# A minibinder against a putative Burkholderiales transcriptional regulator

The surface that this binder covers runs along a target helix, where exposed hydrophobic side chains lie among acidic ones. It continues over a loop, a second helix and the proline-containing tail. The target is a putative transcriptional regulator from Burkholderiales, possibly just one domain of it, and the binder has 85 residues in four helices.

Target sequence: MSTTTIRLEDDMKARVSEAAARAGKTSHAFIRDAIAESVEQAEFDAEMDRICEERWAEFLKTGEAIPFDEVKTYLDAKVAGKPAVRPKPRKILE

Starting binder sequence: GEEEEEEKAYSEFLEELREEIMQSPAFKKRVRKAKEEAPEGEDPAEVEERAAQKAMRKVMGLLAKKAKEAGILVVYPVFSFLLAQ

In silico complex, binder last:
């Protein structure tokens, strides 16, 4: 186990103390938990980004696409509960 | 026909995506934590399924963002997923 020191502005330090008290935690526990949660979220986001990049690259190999404006128009209609015709992919990316 | 083949390709895409997410170390850690925090009596398989659906929606949202930045949407499986939202 090692220690890392972080400087906090006086305003932020006070806000952390108050928030920790509301949560029934010491300031130390509150900070530790917040850091752990932030790191875990960042790791999850990075893996989802990697999966996205892999799928995007694979999609580009097919060369099939739908213009984004057509997709947006369709999705906006579906969200509004209106009937809409699903656009079809076509070869547009040699 | 052609619409039936597109739905089959979409289903296959979703299954492949789901499996890749399920194998991700960070996803496994997130699911384990969610199961530990779940209300007593909740089915662990249902907790995992909800987590998988959320992760799939996140990846599909990232793909939609890339499509918006590129000015096109690449491949109908991404498009069909956005429709389900």
């Amino acid at each position: 186990m090692s220690t890392t020191t972080i400087r906090l502005e006086d305003d932020m330090k006070a806000r952390v103390s108050e928030a920790a008290a509301r949560a029934g935690k010491t300031s130390h526990a509150f900070i530790r938990d917040a850091i752990a949660e932030s790191v875990e979220q960042a790791e999850f986001d990075a893996e989802m980004d990697r999966i996205c990049e892999e799928r995007w690259a694979e999609f580009l190999k097919t060369g099939e696409a739908i213009p984004f404006d057509e997709v947006k128009t369709y999705l906006d209609a579906k969200v509004a509960g209106k009937p809409a015709v699903r656009p079809k992919p076509r070869k547009i990316l040699e | 026909g052609e619409e039936e083949e597109e739905e089959k390709a979409y289903s296959e895409f979703l299954e492949e995506l789901r499996e890749e997410i399920m194998q991700s170390p960070a996803f496994k850690k997130r699911v384990r934590k969610a199961k530990e925090e779940a209300p007593e009596g909740e089915d662990p398989a249902e907790v995992e399924e909800r987590a998988a659906q959320k992760a799939m929606r996140k990846v599909m949202g990232l793909l939609a963002k890339k499509a918006k930045e590129a000015g096109i949407l690449v491949v109908y499986p991404v498009f069909s997923f956005l429709l389900a939202q």

All structures and binding outcomes here are computed predictions, and none has been measured in the laboratory.

At the start, binder helix 1 lies against target Ile51 and Arg55, helix 2 against target Phe44 and Glu47, and helix 3 along target Met48, Cys52 and Trp56. The following loop and helix 4 reach toward target Phe59, Ile66 and the tail. Each mutant is made from the running best and compared with it.

## The loop after helix 3 and the Arg55 region

The first mutant is I72F, and its predicted binding is improved. In the binder's loop, Ile72 touches only target Leu93, whereas Phe72 packs against target Trp56, Leu60, Ala65, Ile92 and Leu93. The larger ring plausibly bridges hydrophobic groups on the target's helix, loop and tail. Binder Gly71 also gains a backbone hydrogen bond with target Phe68. This mutant becomes the running best.

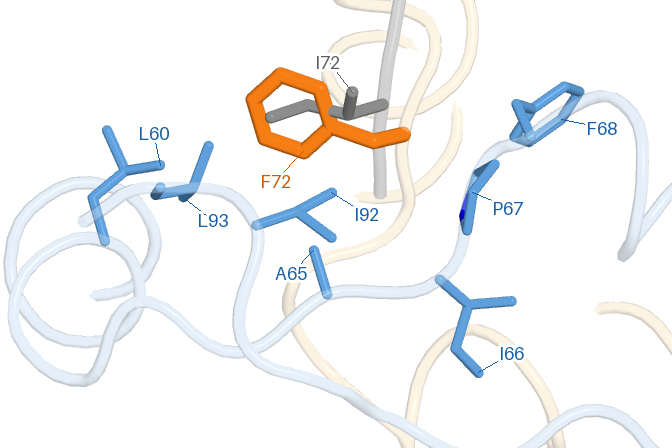
I72F near target Leu60, Ala65, Ile92 and Leu93, with the old side chain in gray, the new one in orange and target residues in blue. Dashes in these pictures mark polar contacts in a single prediction; the description keeps to bonds found in a majority of the models.

With E20D+A70D+V75P, predicted binding is improved again. On binder helix 1, Asp20 keeps the salt bridge to target Arg55 and the contact with Ile51, but the shorter acid no longer sits near the like charge of target Glu54. Asp70 rests on target Trp56, as alanine did. Pro75 adds Trp56 to valine's contact with target Phe59 and may stiffen the loop. The credit cannot be divided, and all three replacements are carried forward.

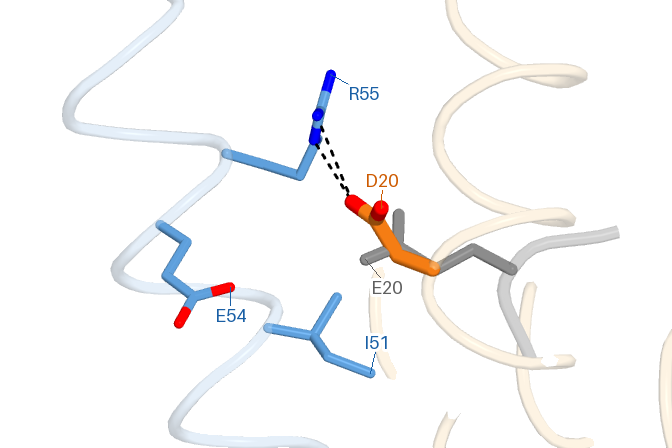
E20D beside target Ile51, Glu54 and Arg55.

Predicted binding is sharply reduced by L17E+F27W. Binder Leu17 only grazes target Ile51 and Arg55, while Glu17 forms a salt bridge with that arginine. On helix 2, however, Trp27 largely gives up the packing that Phe27 had on target Phe44. That loss could be responsible, as could a charge where leucine may support the binder's own core. Neither replacement is kept.

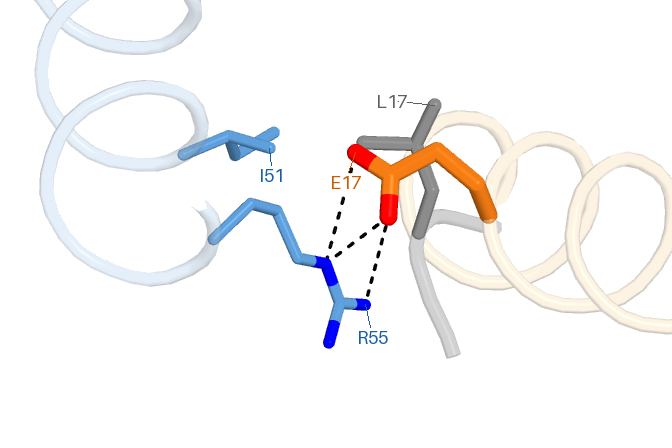
L17E beside target Ile51 and Arg55.

## Helix 4, its loop and the binder's periphery

For R30L+P77V+F79M, predicted binding is reduced. Binder Leu30 still lies on target Phe44 but cannot make arginine's hydrogen bond to target Gln41. On helix 4, Val77 reaches target Phe59, where proline had no stable contact. Met79 keeps phenylalanine's contacts with target Ile66, Val71, Arg86 and Pro87 but misses Tyr74. The losses may outweigh the gain, and the running best stands.

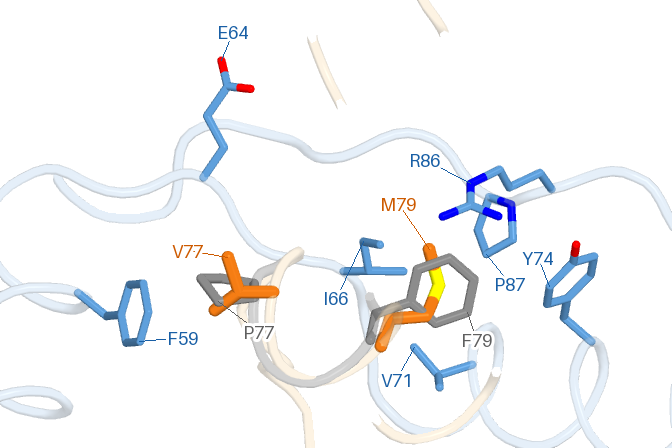
F79M and P77V among target Phe59, Ile66, Val71, Tyr74, Arg86 and Pro87.

The mutant L73V+Y76P has improved predicted binding. Binder Val73 retains leucine's contacts with target Ala65 and Ile92 and adds Trp56. Pro76 keeps only target Pro89, giving up tyrosine's packing on Ile66 and hydrogen bonds to Arg86 and the Glu64 backbone. Binder Leu83 meanwhile gains contact with target Leu75. Proline often suits the start of a helix, so a better-organized backbone may repay the lost bonds, though neither replacement is tested alone. Both join the running best.

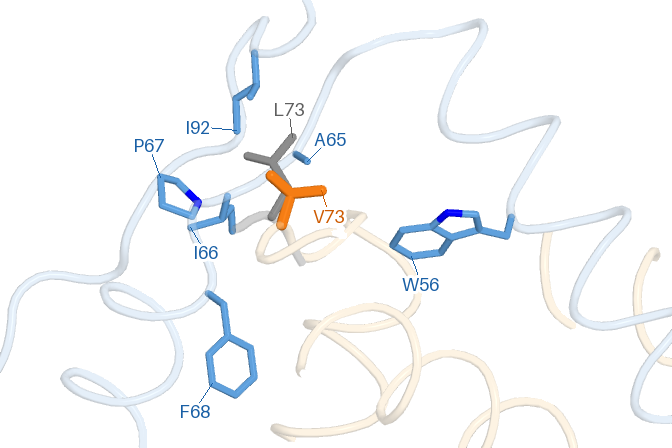
L73V beside target Trp56, Ala65 and Ile92.

E6D+E40G leaves predicted binding essentially unchanged. Near the binder's N-terminus, Asp6 makes the same salt bridge to target Arg86 as glutamate, so either acid appears to reach. Binder loop position 40 has no lasting target contact with either residue. The pair is not adopted.

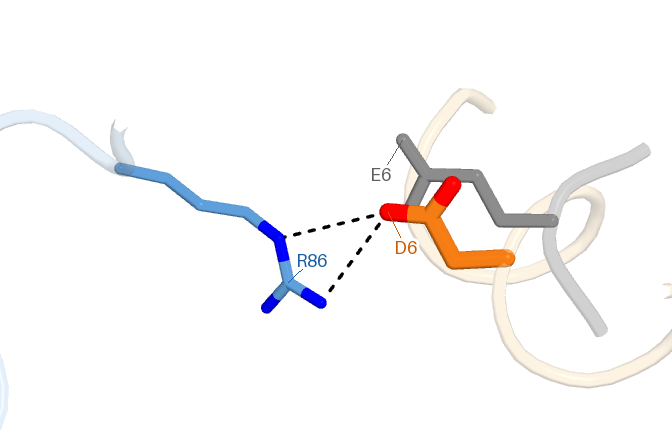
E6D beside target Arg86.

P77L alone gives greatly reduced predicted binding, and is dropped. Neither proline nor leucine here holds a steady contact with the target, although binder Leu83 loses target Leu75 in the mutant. Direct contacts explain little. Pro77 may set the shape of helix 4, which would also fit the reduction in the mutant containing Val77.

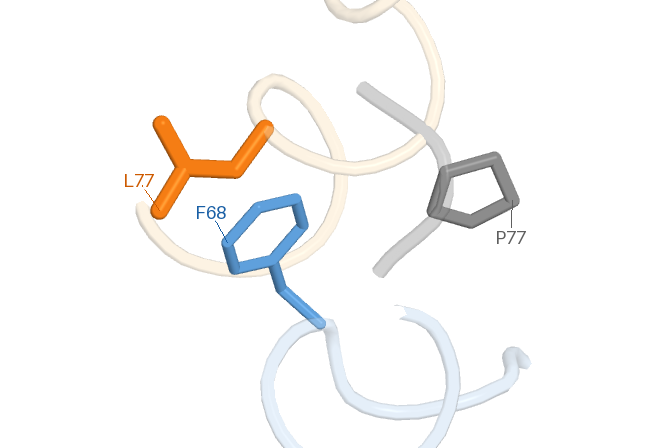
P77L near target Phe68, with the old binder laid onto the new pose.

Predicted binding is about the same with E6D+Q23K+V78I. Binder Asp6 again preserves the salt bridge to target Arg86. Position 23 on helix 1 and position 78 on helix 4 make no persistent target contact before or after, which probably explains their tolerance. The running best stays as it is.

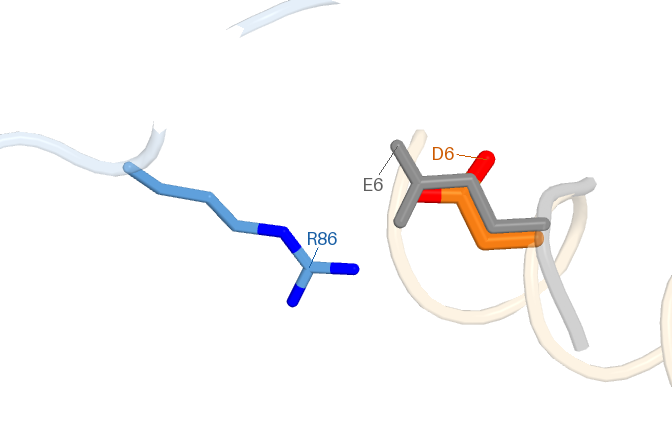
E6D and its partner, target Arg86.

## Helix 3 over Met48 and Cys52

A26L+L62K+L82Q brings a large reduction in predicted binding. Binder Leu26 adds target Glu43 to alanine's contacts with Phe44 and Glu47, but loses the backbone hydrogen bond to Glu47. Lys62 still lies on target Met48 and Cys52 and gains a salt bridge to Asp49, while Gln82 loses leucine's faint contact with target Val71 and Leu75. Placing a charge on the hydrophobic patch may cost more than the bridge returns, but any of the three could contribute. None is kept.

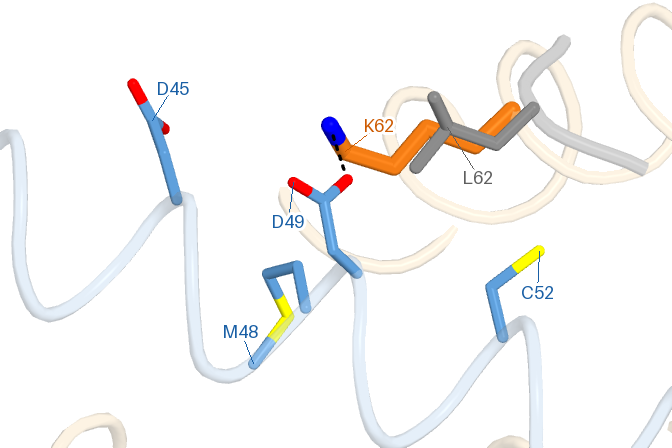
L62K among target Asp45, Met48, Asp49 and Cys52.

The single replacement L62I also leaves predicted binding strongly reduced. Isoleucine touches target Met48 and Cys52 just as leucine does, yet the binder shifts. Binder Glu6 loses target Arg86, Phe13 loses Arg55, and Leu63 loses Trp56, despite new contacts elsewhere on helix 1. Isoleucine branches closer to the backbone, so shape seems to matter here beyond hydrophobicity. Leu62 stays.

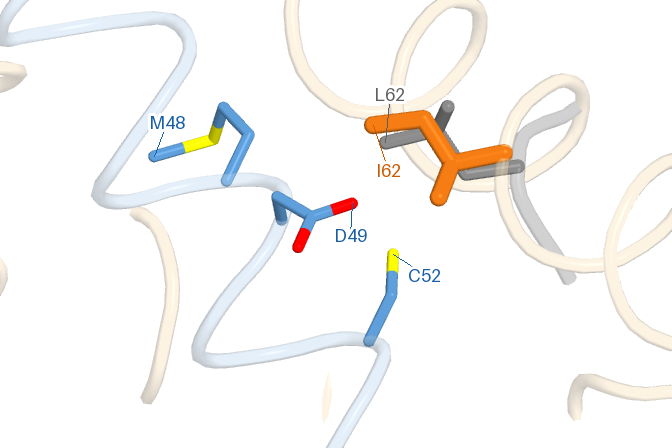
L62I beside target Met48, Asp49 and Cys52, with the old binder laid onto the new pose.

With L62A, predicted binding is far below that of the running best. Alanine keeps target Cys52 but no longer reaches Met48. The pose moves again, separating binder Glu6 from target Arg86 and binder Phe13 from target Arg55. Leucine's length and shape together appear to seat helix 3, and it is retained.

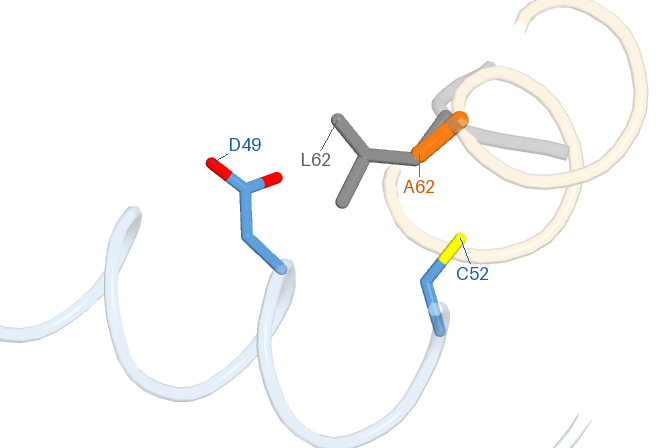
L62A beside target Asp49 and Cys52, with the old binder laid onto the new pose.

## Around Phe59 and Ile66

On its own, V78I leaves predicted binding effectively unchanged. Binder Ile78 now reaches target Phe59, which valine does not steadily touch. The same isoleucine lacked this contact in the earlier combination, suggesting that it is marginal. It is not carried forward.

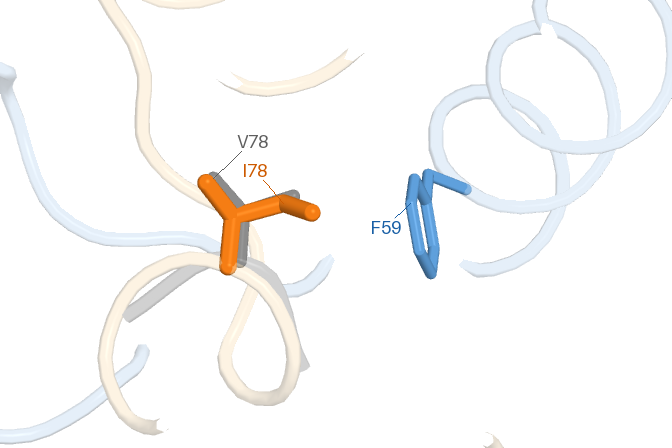
V78I beside target Phe59.

Predicted binding is reduced for V59I+V74H+F79T. Binder Ile59 adds target Ile51 to valine's contacts with Met48 and Cys52. His74 packs on target Trp56, Phe59, Leu60 and Ala65, abandoning valine's contacts with Phe68 and Val71 and its backbone hydrogen bond with Ile66. Thr79 merely brushes target Ile66, where phenylalanine filled a broad site. A rearranged loop and a vacated site are both plausible causes, and the mutant is set aside.

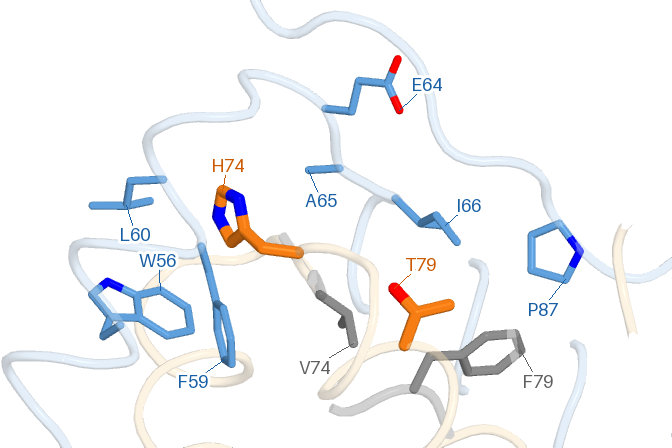
V74H and F79T among target Trp56, Phe59, Leu60, Ala65, Ile66 and Pro87.

## The Phe44 and Glu47 end

S24N makes no appreciable change to predicted binding. In the loop between binder helices 1 and 2, asparagine keeps serine's hydrogen bond to target Glu47 and also packs against it. Binder Ala26 loses its backbone bond to Glu47, and binder Asp20 leaves target Ile51, so gains and losses may cancel. Ser24 remains.

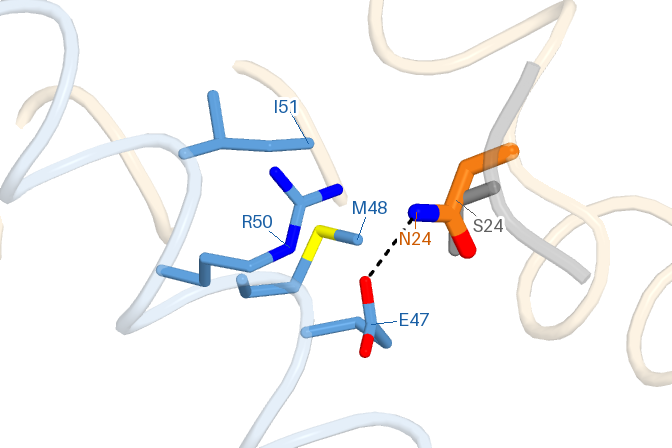
S24N near target Glu47, Met48, Arg50 and Ile51.

E6P+L17V+R30M has heavily reduced predicted binding. Binder Pro6 cannot form the salt bridge to target Arg86. Val17 packs on target Arg55, which leucine hardly meets, and Met30 keeps target Phe44 but loses the hydrogen bond to Gln41. The missing polar links may contribute, as may a smaller residue at 17. The running best holds.

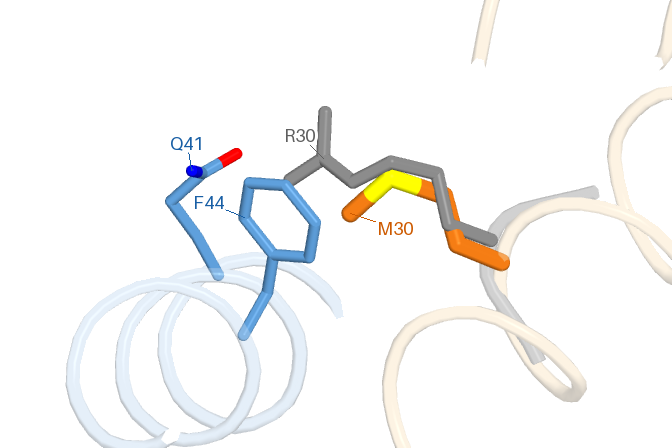
R30M beside target Gln41 and Phe44.

Predicted binding is also much reduced with L17Q+R30H+A55M. Binder Gln17 gains a hydrogen bond to target Arg55, but binder Phe13 and Glu16 both lose that arginine. His30 stays on target Phe44 without bonding to Gln41. Met55 packs on target Phe44 and Met48, which alanine only skims. The new contacts may displace more useful ones, and none of these replacements is adopted.

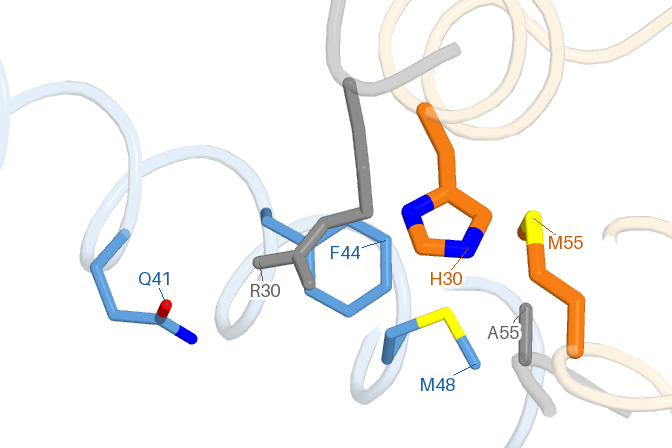
A55M and R30H around target Gln41, Phe44 and Met48.

For L17F+A26N+K68R, predicted binding is drastically reduced. In the running best, binder Leu17 lies just within reach of target Ile51 and Arg55, Ala26 sits against target Phe44 and Glu47, and Lys68 rests on target Phe68. The mutant cannot be placed reliably, so its contacts offer no explanation. Crowding at 17 or 26 is one possibility. The mutant is discarded.

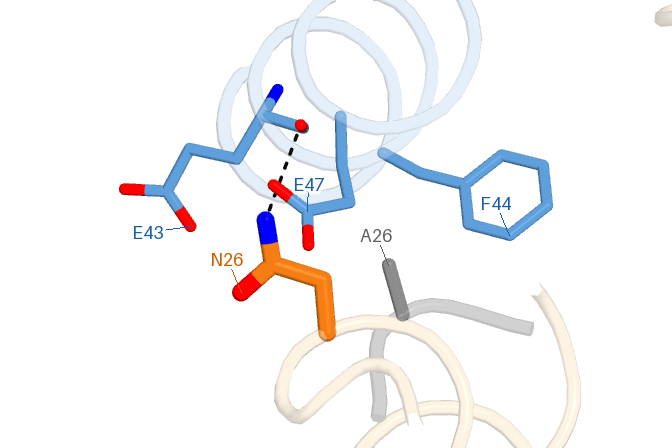
A26N near target Glu43, Phe44 and Glu47.

## The hydrophobic sites under helices 3 and 4

Under F79Y, predicted binding is reduced. Binder Tyr79 keeps target Ile66, Val71, Arg86 and Pro87 and adds a hydrogen bond to Arg86. It loses target Tyr74, however, and the binder's loop loosens, with Val73 leaving target Trp56 and Ala65. Methionine and threonine at 79 also missed Tyr74, suggesting that phenylalanine fits this site particularly well. Phe79 is kept.

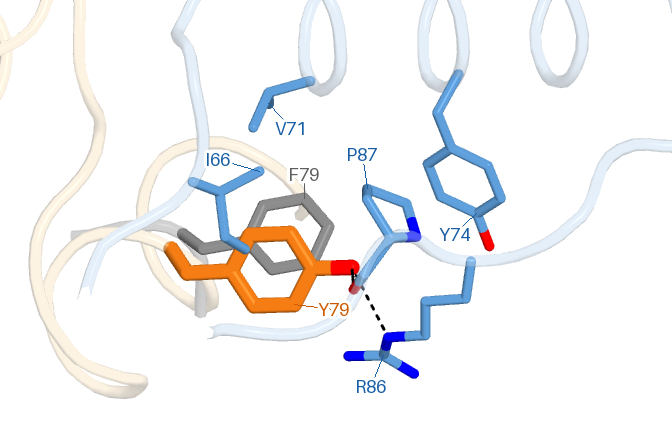
F79Y among target Ile66, Val71, Tyr74, Arg86 and Pro87.

K58W+L62V+P75L shows severely reduced predicted binding. It removes binder Lys58, which lies across target Phe44 and Met48 and forms a salt bridge with Asp45. It also replaces Leu62 over target Met48 and Cys52, and Pro75 over target Trp56 and Phe59. No dependable pose emerges, so no single cause can be assigned, although valine shares the branching of the poorly tolerated isoleucine at 62. The mutant is not taken up.

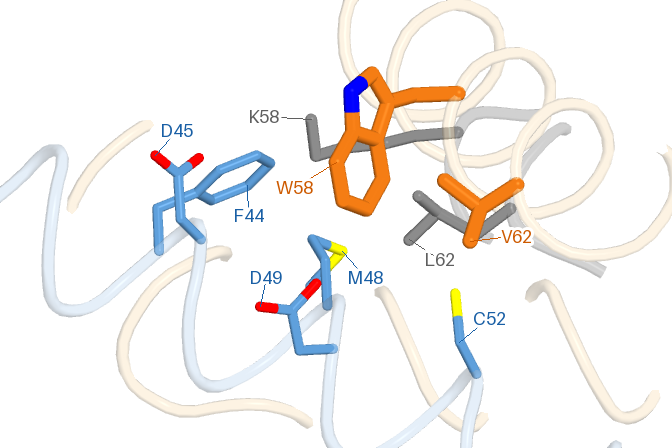
K58W and L62V near target Phe44, Asp45, Met48, Asp49 and Cys52.

## The complete interface

The best design overall carries E20D+A70D+I72F+L73V+V75P+Y76P. Its predicted binding is greatly improved over the start, and its interface is modelled with confidence.

Final binder sequence: GEEEEEEKAYSEFLEELREDIMQSPAFKKRVRKAKEEAPEGEDPAEVEERAAQKAMRKVMGLLAKKAKEDGFVVPPPVFSFLLAQ

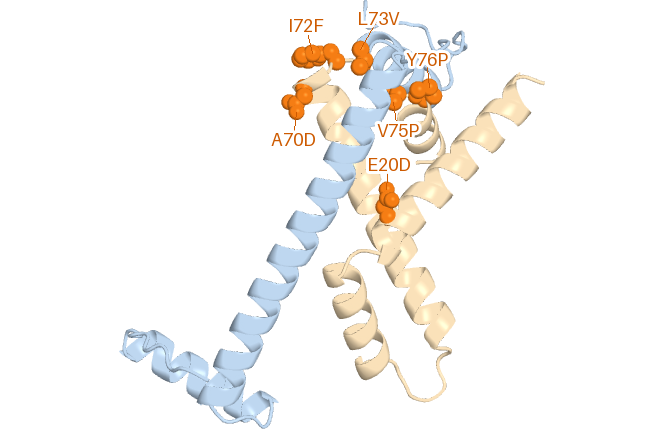
The whole final complex, with the target in pale blue, the binder in pale orange and side chains that differ from the start as orange spheres.

The predictions favor close hydrophobic packing along the target helix. Binder Ala26 and Phe27 cover target Phe44, Val59 and Leu62 cover Met48 and Cys52, and Leu63 and Ala67 meet Trp56. Leucine at 62 has the strongest support, since both single replacements there greatly reduce predicted binding.

In the binder's loop, they favor phenylalanine at 72, valines at 73 and 74, and prolines at 75 through 77. In the final model, Phe72 and Val74 make backbone hydrogen bonds with target Phe68 and Ile66, while Val73 and Pro75 pack on target Trp56. Beyond the loop, binder position 79 prefers phenylalanine against target Ile66, Val71 and Tyr74.

Around this core, the favored design uses complementary polar groups. Acids at binder positions 16 and 20 face target Arg55, and either acid at 6 serves target Arg86. Binder Lys58 and Lys66 pair with target Asp45 and Glu53, Arg30 bonds to Gln41, and serine or asparagine at 24 bonds to Glu47.

The predictions disfavor replacing binder Leu62, Pro77 or Phe79. Changes to Leu17 and Arg30 also accompany reduced predicted binding, though only in combinations. Above all, they caution against gaining a salt bridge or hydrogen bond at the expense of a well-fitted hydrophobic side chain.